Fitting a nanobody to a Trm112 family protein

The surface this nanobody covers on its target, a Trm112 family protein from a Verrucomicrobiota bacterium, is largely hydrophobic: a leucine-rich helix near the N-terminus and neighbouring loops, with a few acidic residues among them. Every structure and outcome here comes from computational prediction, and no binding has been measured.

Target sequence: MEETLLELLCAPLSHAALRMASSTELRQINSRIQQRLIRNRDGSILDIELDGSLLCESEKTCYPIRDGLPVLVPGEAFDWPLTS

Starting nanobody: QVQLVESGGGLVQAGGSLRLSCAASGITLRNSVDGWYRQAPGKERELVAGILPGSVSTYYADSVKGRFTISRDNAKNTVYLQMNSLKPEDTAVYYCAALRFYRGATEYWGQGTQVTVSS

A model of the two together, with the target as the first chain:
């Protein structure tokens, strides 16, 4: 299998694969952001909707895309899907 | 509309060098994952080099490591592939590609430029 450009992106600490959140998943994420239900690993409550998100299935986390830029920073990650 | 235009291909003797350029419009390459694929006759297309959004993280296929260098000039919105120590097996059509993150991920492609390495 050939490498693709998307496959060059990986989670910053685990190096695990990422995929794009679907439009449905992004709407769900942004709904939870509007409800102040998402806290990132730095401890901040997200309050501004995202332009997109990169999902790490193995970590059960997302990394934000802001202004078209993937933010692959460990402290910017947040749990997804939300448990409980 | 996004447009990627490759240039710099041609015929070169083995051991020589070429520099490919990919000028982009309608997309900001600093914010995309950019790269070069190649496809030789009868072979599947392969990613040979990539450069991540932001600064310095790069990828190279094992077959080209140490010989090829990818770079991006953000002011010119252009990505380059410097190809040194060329071998006949590097003969292929080289395609510039950019993965843009806007409402999802969309991969844009150039039309390709032929590189032929003679022995």
């Amino acid at each position: 299998m050939e490498e693709t450009l998307l496959e060059l992106l990986c989670a910053p600490l685990s190096h695990a694969a990422l995929r794009m959140a679907s439009s449905t998943e992004l709407r769900q994420i942004n709904s939870r952001i509007q409800q102040r239900l998402i806290r990132n690993r730095d401890g901040s409550i997200l309050d501004i909707e995202l332009d997109g998100s990169l999902l790490c299935e193995s970590e059960k986390t997302c990394y934000p895309i802001r202004d078209g830029l993937p933010v692959l920073v460990p402290g910017e990650a947040f749990d997804w899907p939300l448990t409980s | 509309q996004v447009q990627l235009v490759e240039s710099g291909g041609g015929l070169v003797q083995a051991g020589g060098s070429l520099r490919l350029s990919c000028a982009a419009s309608g997309i900001t390459l600093r914010n995309s994952v950019d790269g070069w694929y190649r496809q030789a006759p009868g072979k599947e297309r392969e990613l040979v080099a990539g450069i991540l959004p932001g600064s310095v993280s790069t990828y190279y296929a094992d077959s080209v490591k140490g010989r090829f260098t990818i770079s991006r000039d953000n002011a010119k919105n252009t990505v380059y592939l410097q190809m040194n120590s060329l071998k006949p097996e590097d003969t292929a059509v080289y395609y510039c590609a950019a993965l843009r993150f806007y409402r999802g991920a969309t991969e844009y492609w150039g039309q390709g430029t032929q590189v032929t390495v003679s022995s």

Residues are numbered sequentially along each chain, without an antibody numbering scheme. Every mutation is in the nanobody, and each mutant is built on and compared with the best design so far, initially the starting sequence.

What happens when P53F in CDR2 is combined with L99F in CDR3? The mutant ranks far worse. Where Pro53 touches target Leu69, phenylalanine also reaches Leu9 and Pro70. However, Phe99 keeps only target Leu6 of the Leu5 and Leu6 pair that Leu99 holds, and nanobody Glu107 also loses Leu5. Poorer packing on Leu5 may outweigh the gains, though neither mutation is tested alone.

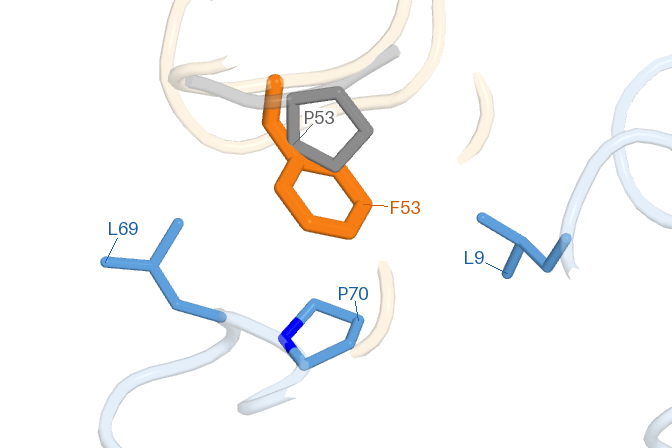
P53F beside target Leu9, Leu69 and Pro70, with the old side chain gray, the new one orange and target residues blue. Here and below, any dashes link polar atoms that lie close in one sampled model; the description keeps to bonds found in a majority of the models.

How does G50W in CDR2 fare? It is predicted to bind far more weakly. Gly50 only grazes target Leu8, and with tryptophan there is no reliable model of the complex. The glycine probably leaves room for the target helix that a bulky indole would take away.

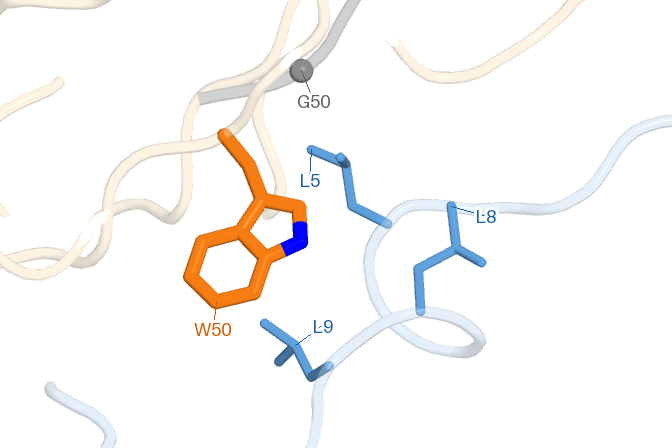
G50W with target Leu5, Leu8 and Leu9.

What does V33I do in CDR1? It is predicted to be harmless, with no clear gain. Val33 rests against target Leu5, Leu8 and Leu9, while isoleucine keeps Leu5 and Leu9. Either branched hydrophobic side chain seems to suit this patch, and valine stays.

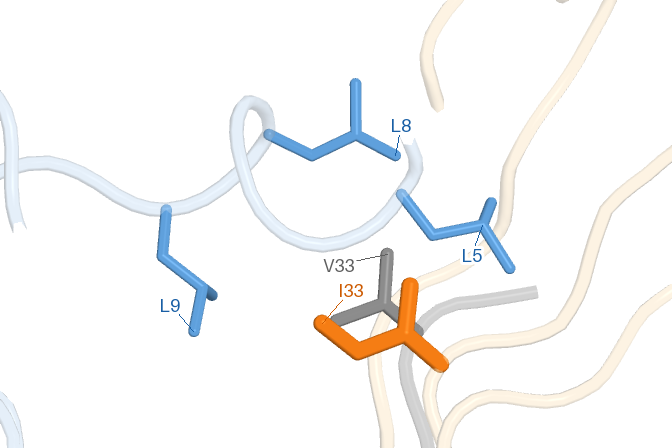
V33I with target Leu5, Leu8 and Leu9.

What about G50A together with F101W in CDR3? The pair underperforms badly in silico. Gly50 lies near target Leu8, and Phe101 nestles against target Leu9, Met20, Ile65 and Pro70, but the mutant cannot be placed with confidence. Both mutations add bulk, so crowding at either site could be responsible.

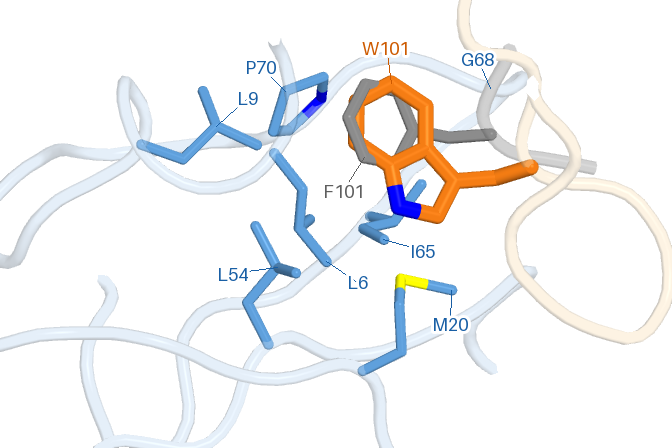
F101W with target residues including Leu9, Met20, Ile65 and Pro70.

How does the design respond to D34P in CDR1 plus L99G? It ranks far worse. Asp34 only brushes target Leu5, whereas Leu99 packs against Leu5 and Leu6, and the mutant has no dependable binding geometry. Glycine removes a hydrophobic side chain and proline restricts the backbone, and either could do the damage.

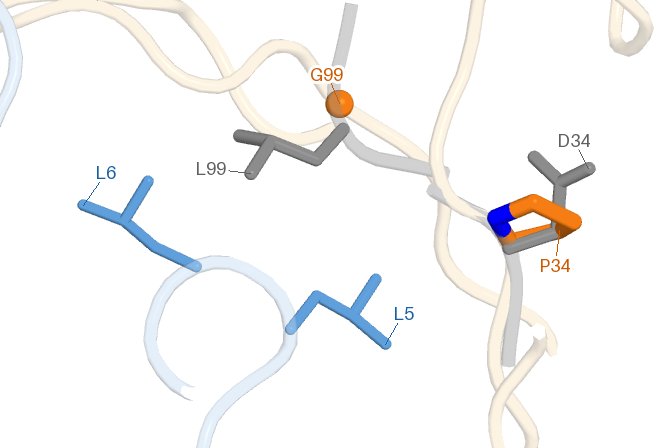
L99G and D34P laid onto the earlier design's pose, with target Leu5 and Leu6.

What is the effect of F101I? It is predicted to impair binding. Isoleucine retains target Met20 and Pro70 but gives up Leu9 and Ile65. Nanobody Tyr102 gains target Gly68, and Arg103 forms a backbone hydrogen bond with target Asp51, while nanobody Leu47 and Glu107 lose target Glu3 and Leu5, respectively. The new contacts apparently fail to compensate.

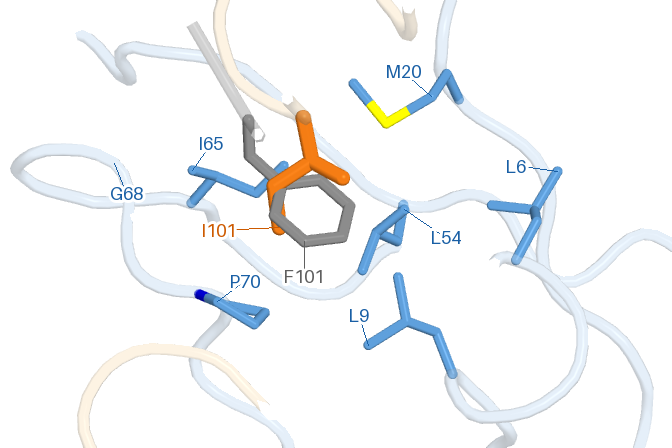
F101I with target residues including Leu9, Met20, Ile65 and Pro70.

Where does N31Y in CDR1 leave the design? It ranks about the same. Asn31 skims the target loop from Asp67 to Pro70, and tyrosine settles against Leu69. That added packing brings no evident benefit, so the mutation is not kept.

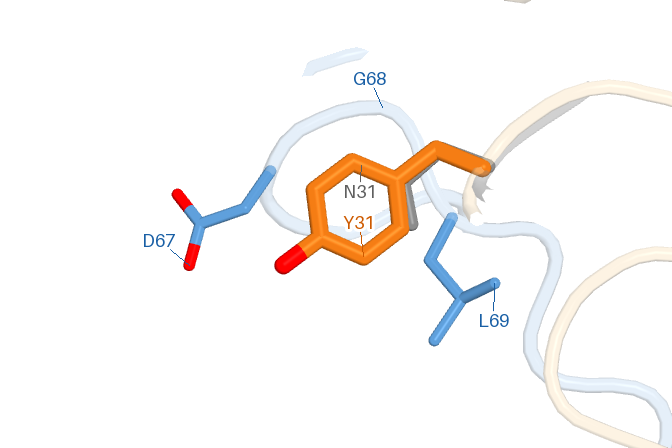
N31Y with target Asp67, Gly68 and Leu69.

What follows from F101Y? Binding is predicted to be far weaker. Phenylalanine's contacts with target Leu9, Met20, Ile65 and Pro70 give way to an uncertain pose. The only addition is a hydroxyl, which suggests that this hydrophobic pocket lacks the room or the polar partner for it.

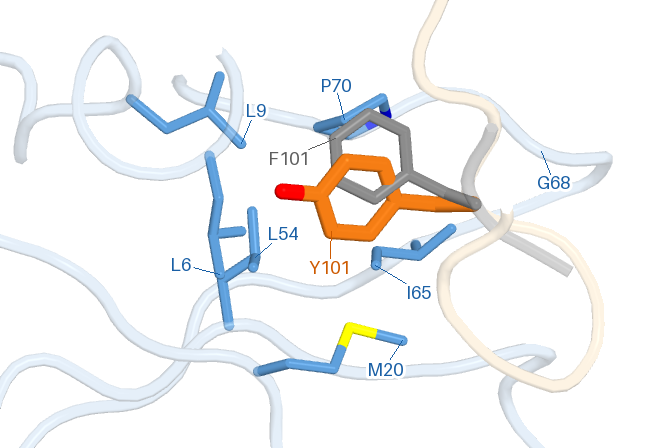
F101Y with target residues including Leu9, Met20, Ile65 and Pro70.

How does G35K, in CDR1, perform? It is predicted to be very harmful. Gly35 sits just within reach of target Leu5, and the lysine mutant yields no trustworthy complex. A long, charged side chain is probably hard to accommodate so near the target's leucines.

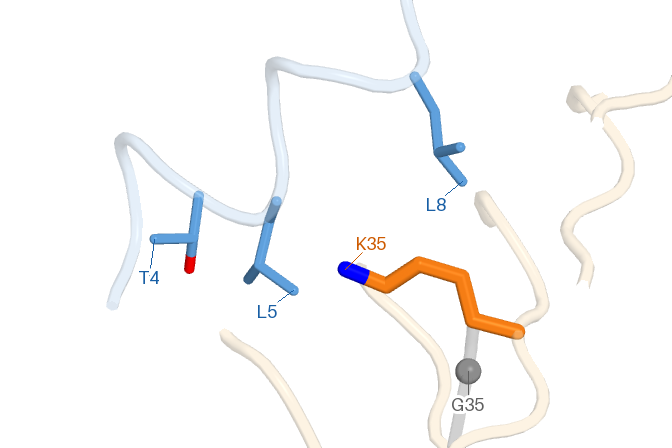
G35K with target Thr4, Leu5 and Leu8.

What comes of A97V in CDR3? The ranking hardly moves. Valine turns alanine's marginal contact with target Leu5 into real packing, but nanobody Glu107 loses its contact with the same leucine. The two effects may cancel, and alanine stays.

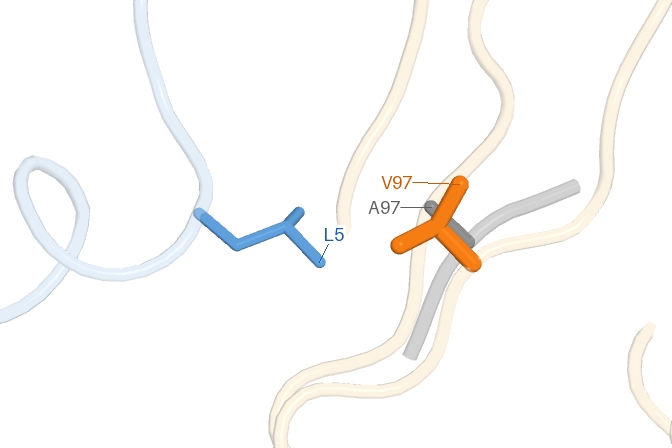
A97V with target Leu5.

What if V33I is paired with L99W? This mutant ranks far worse. Val33 and Leu99 together cover target Leu5, Leu6, Leu8 and Leu9, but their replacements give no convincing pose. Since V33I alone is neutral, tryptophan is the likelier cause, perhaps because it fits poorly against the helix.

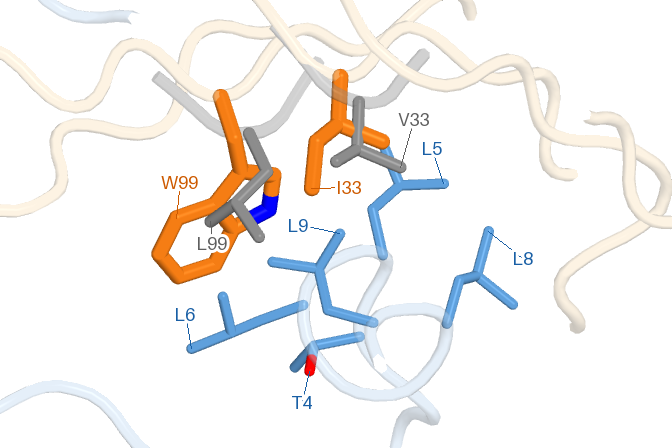
V33I and L99W with target Thr4, Leu5, Leu6, Leu8 and Leu9.

What does N31K do? It is predicted to improve binding. In place of asparagine's glancing contacts, lysine forms a salt bridge with target Asp67, hydrogen bonds to that residue's backbone and packs against Gly68. Its positive charge probably supplies what asparagine and tyrosine lack beside this acidic residue. The mutant becomes the best design so far.

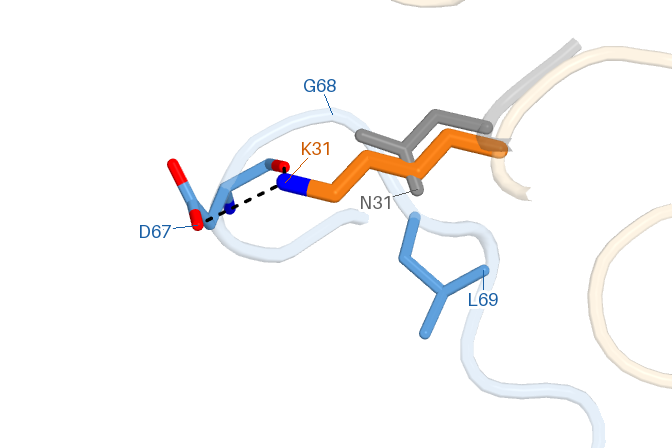
N31K with target Asp67, Gly68 and Leu69.

With Lys31 in place, how do D34N and F101L fare together? They outperform the best design so far in silico, and both are carried forward. Asn34, like aspartate, scarcely meets target Leu5, and Leu101 keeps only Pro70 from phenylalanine's pocket. Nanobody Tyr102 now packs on target Asp51, and Arg103 makes a backbone hydrogen bond to it. An unfavorable approach of nanobody Glu44 to target Glu2 disappears, as do the contacts of nanobody Tyr59 and Glu107 with target Glu3 and Leu5, respectively.

Removing a negative charge may help against an acidic target, and leucine may let CDR3 settle differently. But F101I gains the same backbone bond and ranks worse, so that bond is not a sufficient explanation, and neither mutation can take sole credit.

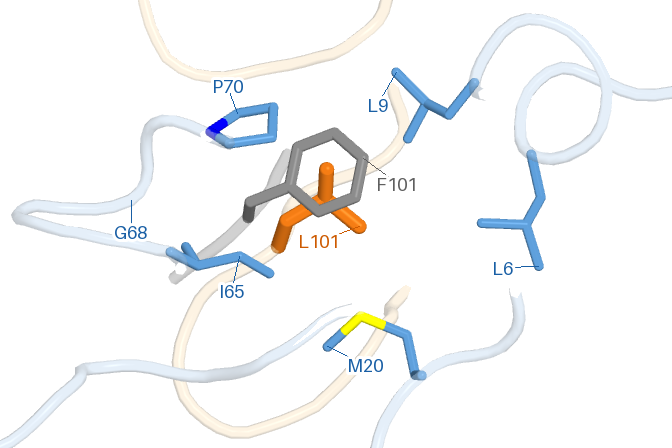
F101L with target residues including Leu9, Met20, Ile65 and Pro70.

What happens with K31R and S32N in CDR1? The mutant is predicted to bind more weakly. Arginine preserves the salt bridge to target Asp67 and the packing on Leu69 that lysine has in the best design so far. Neither serine nor asparagine at position 32 touches the target consistently. The contacts do not explain the decline, and both mutations are dropped.

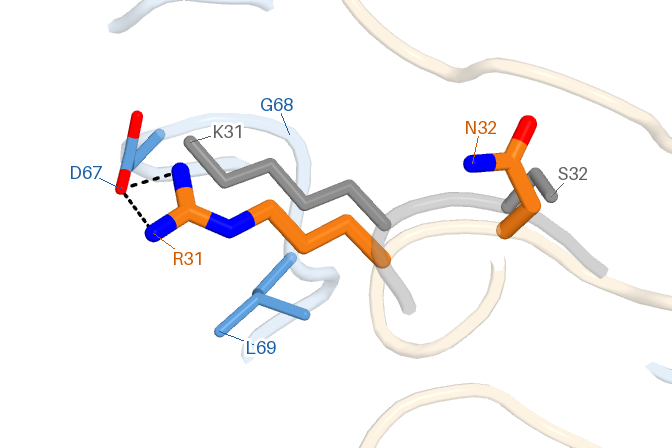
K31R and S32N with target Asp67, Gly68 and Leu69.

What about N34V with P53V? The combination ranks worse and is set aside. Val34 remains at the fringe of target Leu5, and Val53 packs on target Pro70 as proline now does. However, the nanobody's framework Tyr37 loses its hydrogen bond to the backbone of target Leu5. Either mutation might shift the fit enough to break it.

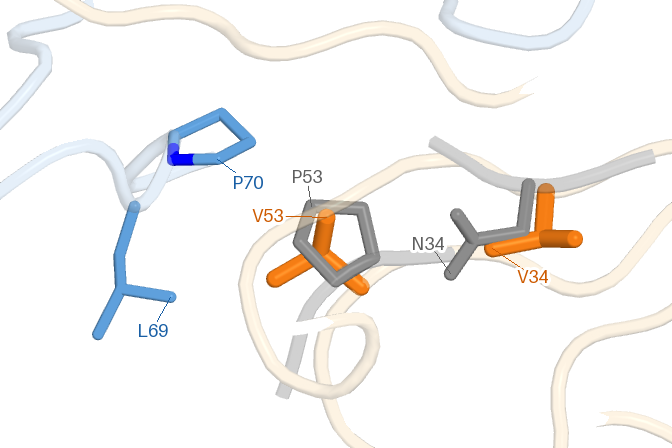
P53V and N34V with target Leu69 and Pro70.

How does G104S in CDR3 fare? It is predicted to be helpful and is kept. Serine, like glycine, makes only faint contact with target Met20, so the contacts offer no explanation. A less flexible loop is one possibility.

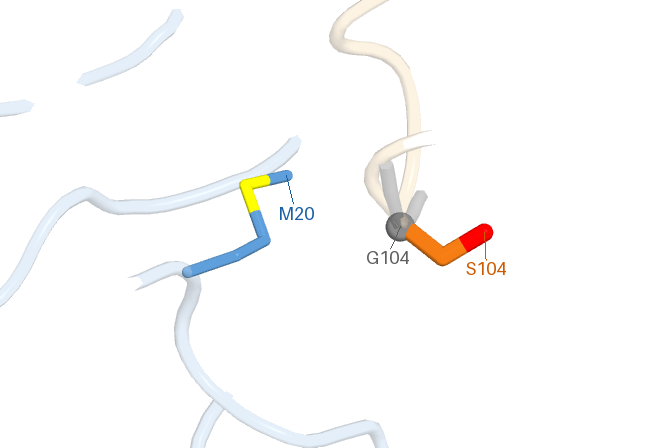
G104S with target Met20.

The best design overall carries N31K, D34N, F101L and G104S. It ranks far better than the start, and its interface is predicted with confidence.

Final nanobody: QVQLVESGGGLVQAGGSLRLSCAASGITLRKSVNGWYRQAPGKERELVAGILPGSVSTYYADSVKGRFTISRDNAKNTVYLQMNSLKPEDTAVYYCAALRLYRSATEYWGQGTQVTVSS

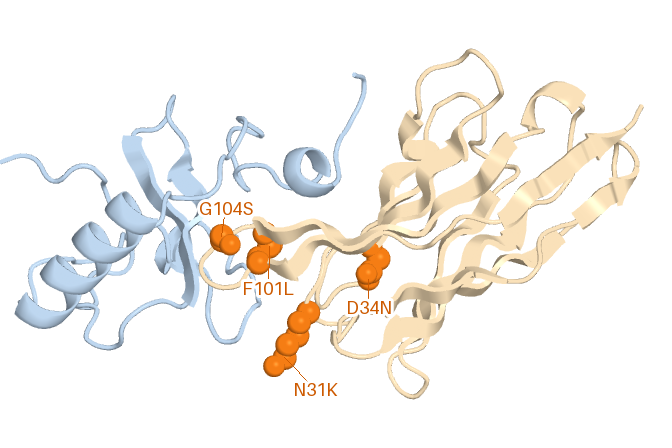
The final complex, with the target pale blue, the nanobody pale orange and side chains that differ from the start as orange spheres.

The predictions favor a close hydrophobic fit around target Leu5, Leu6, Leu8 and Leu9, supplied by nanobody Val33, Leu47, Leu52, Tyr59 and Leu99, with Tyr37 hydrogen bonding to the Leu5 backbone. Position 33 accepts valine or isoleucine, while every mutant replacing Leu99 does poorly, though always alongside another mutation. Nanobody Pro53 and Leu101 cover target Pro70, and Ala105 covers target Met20. At the polar edges, the predictions favor Lys31 against target Asp67, and the final model has nanobody Tyr102 and the Arg103 backbone against target Asp51. Serine is preferred to glycine at position 104.

Position 101 appears to need a nonpolar side chain of particular shape: phenylalanine, or leucine together with Asn34, rather than isoleucine or tyrosine. The predictions argue against bulky replacements for nanobody Gly35 and Gly50, and suggest caution with aromatics at position 99 and tryptophan at 101.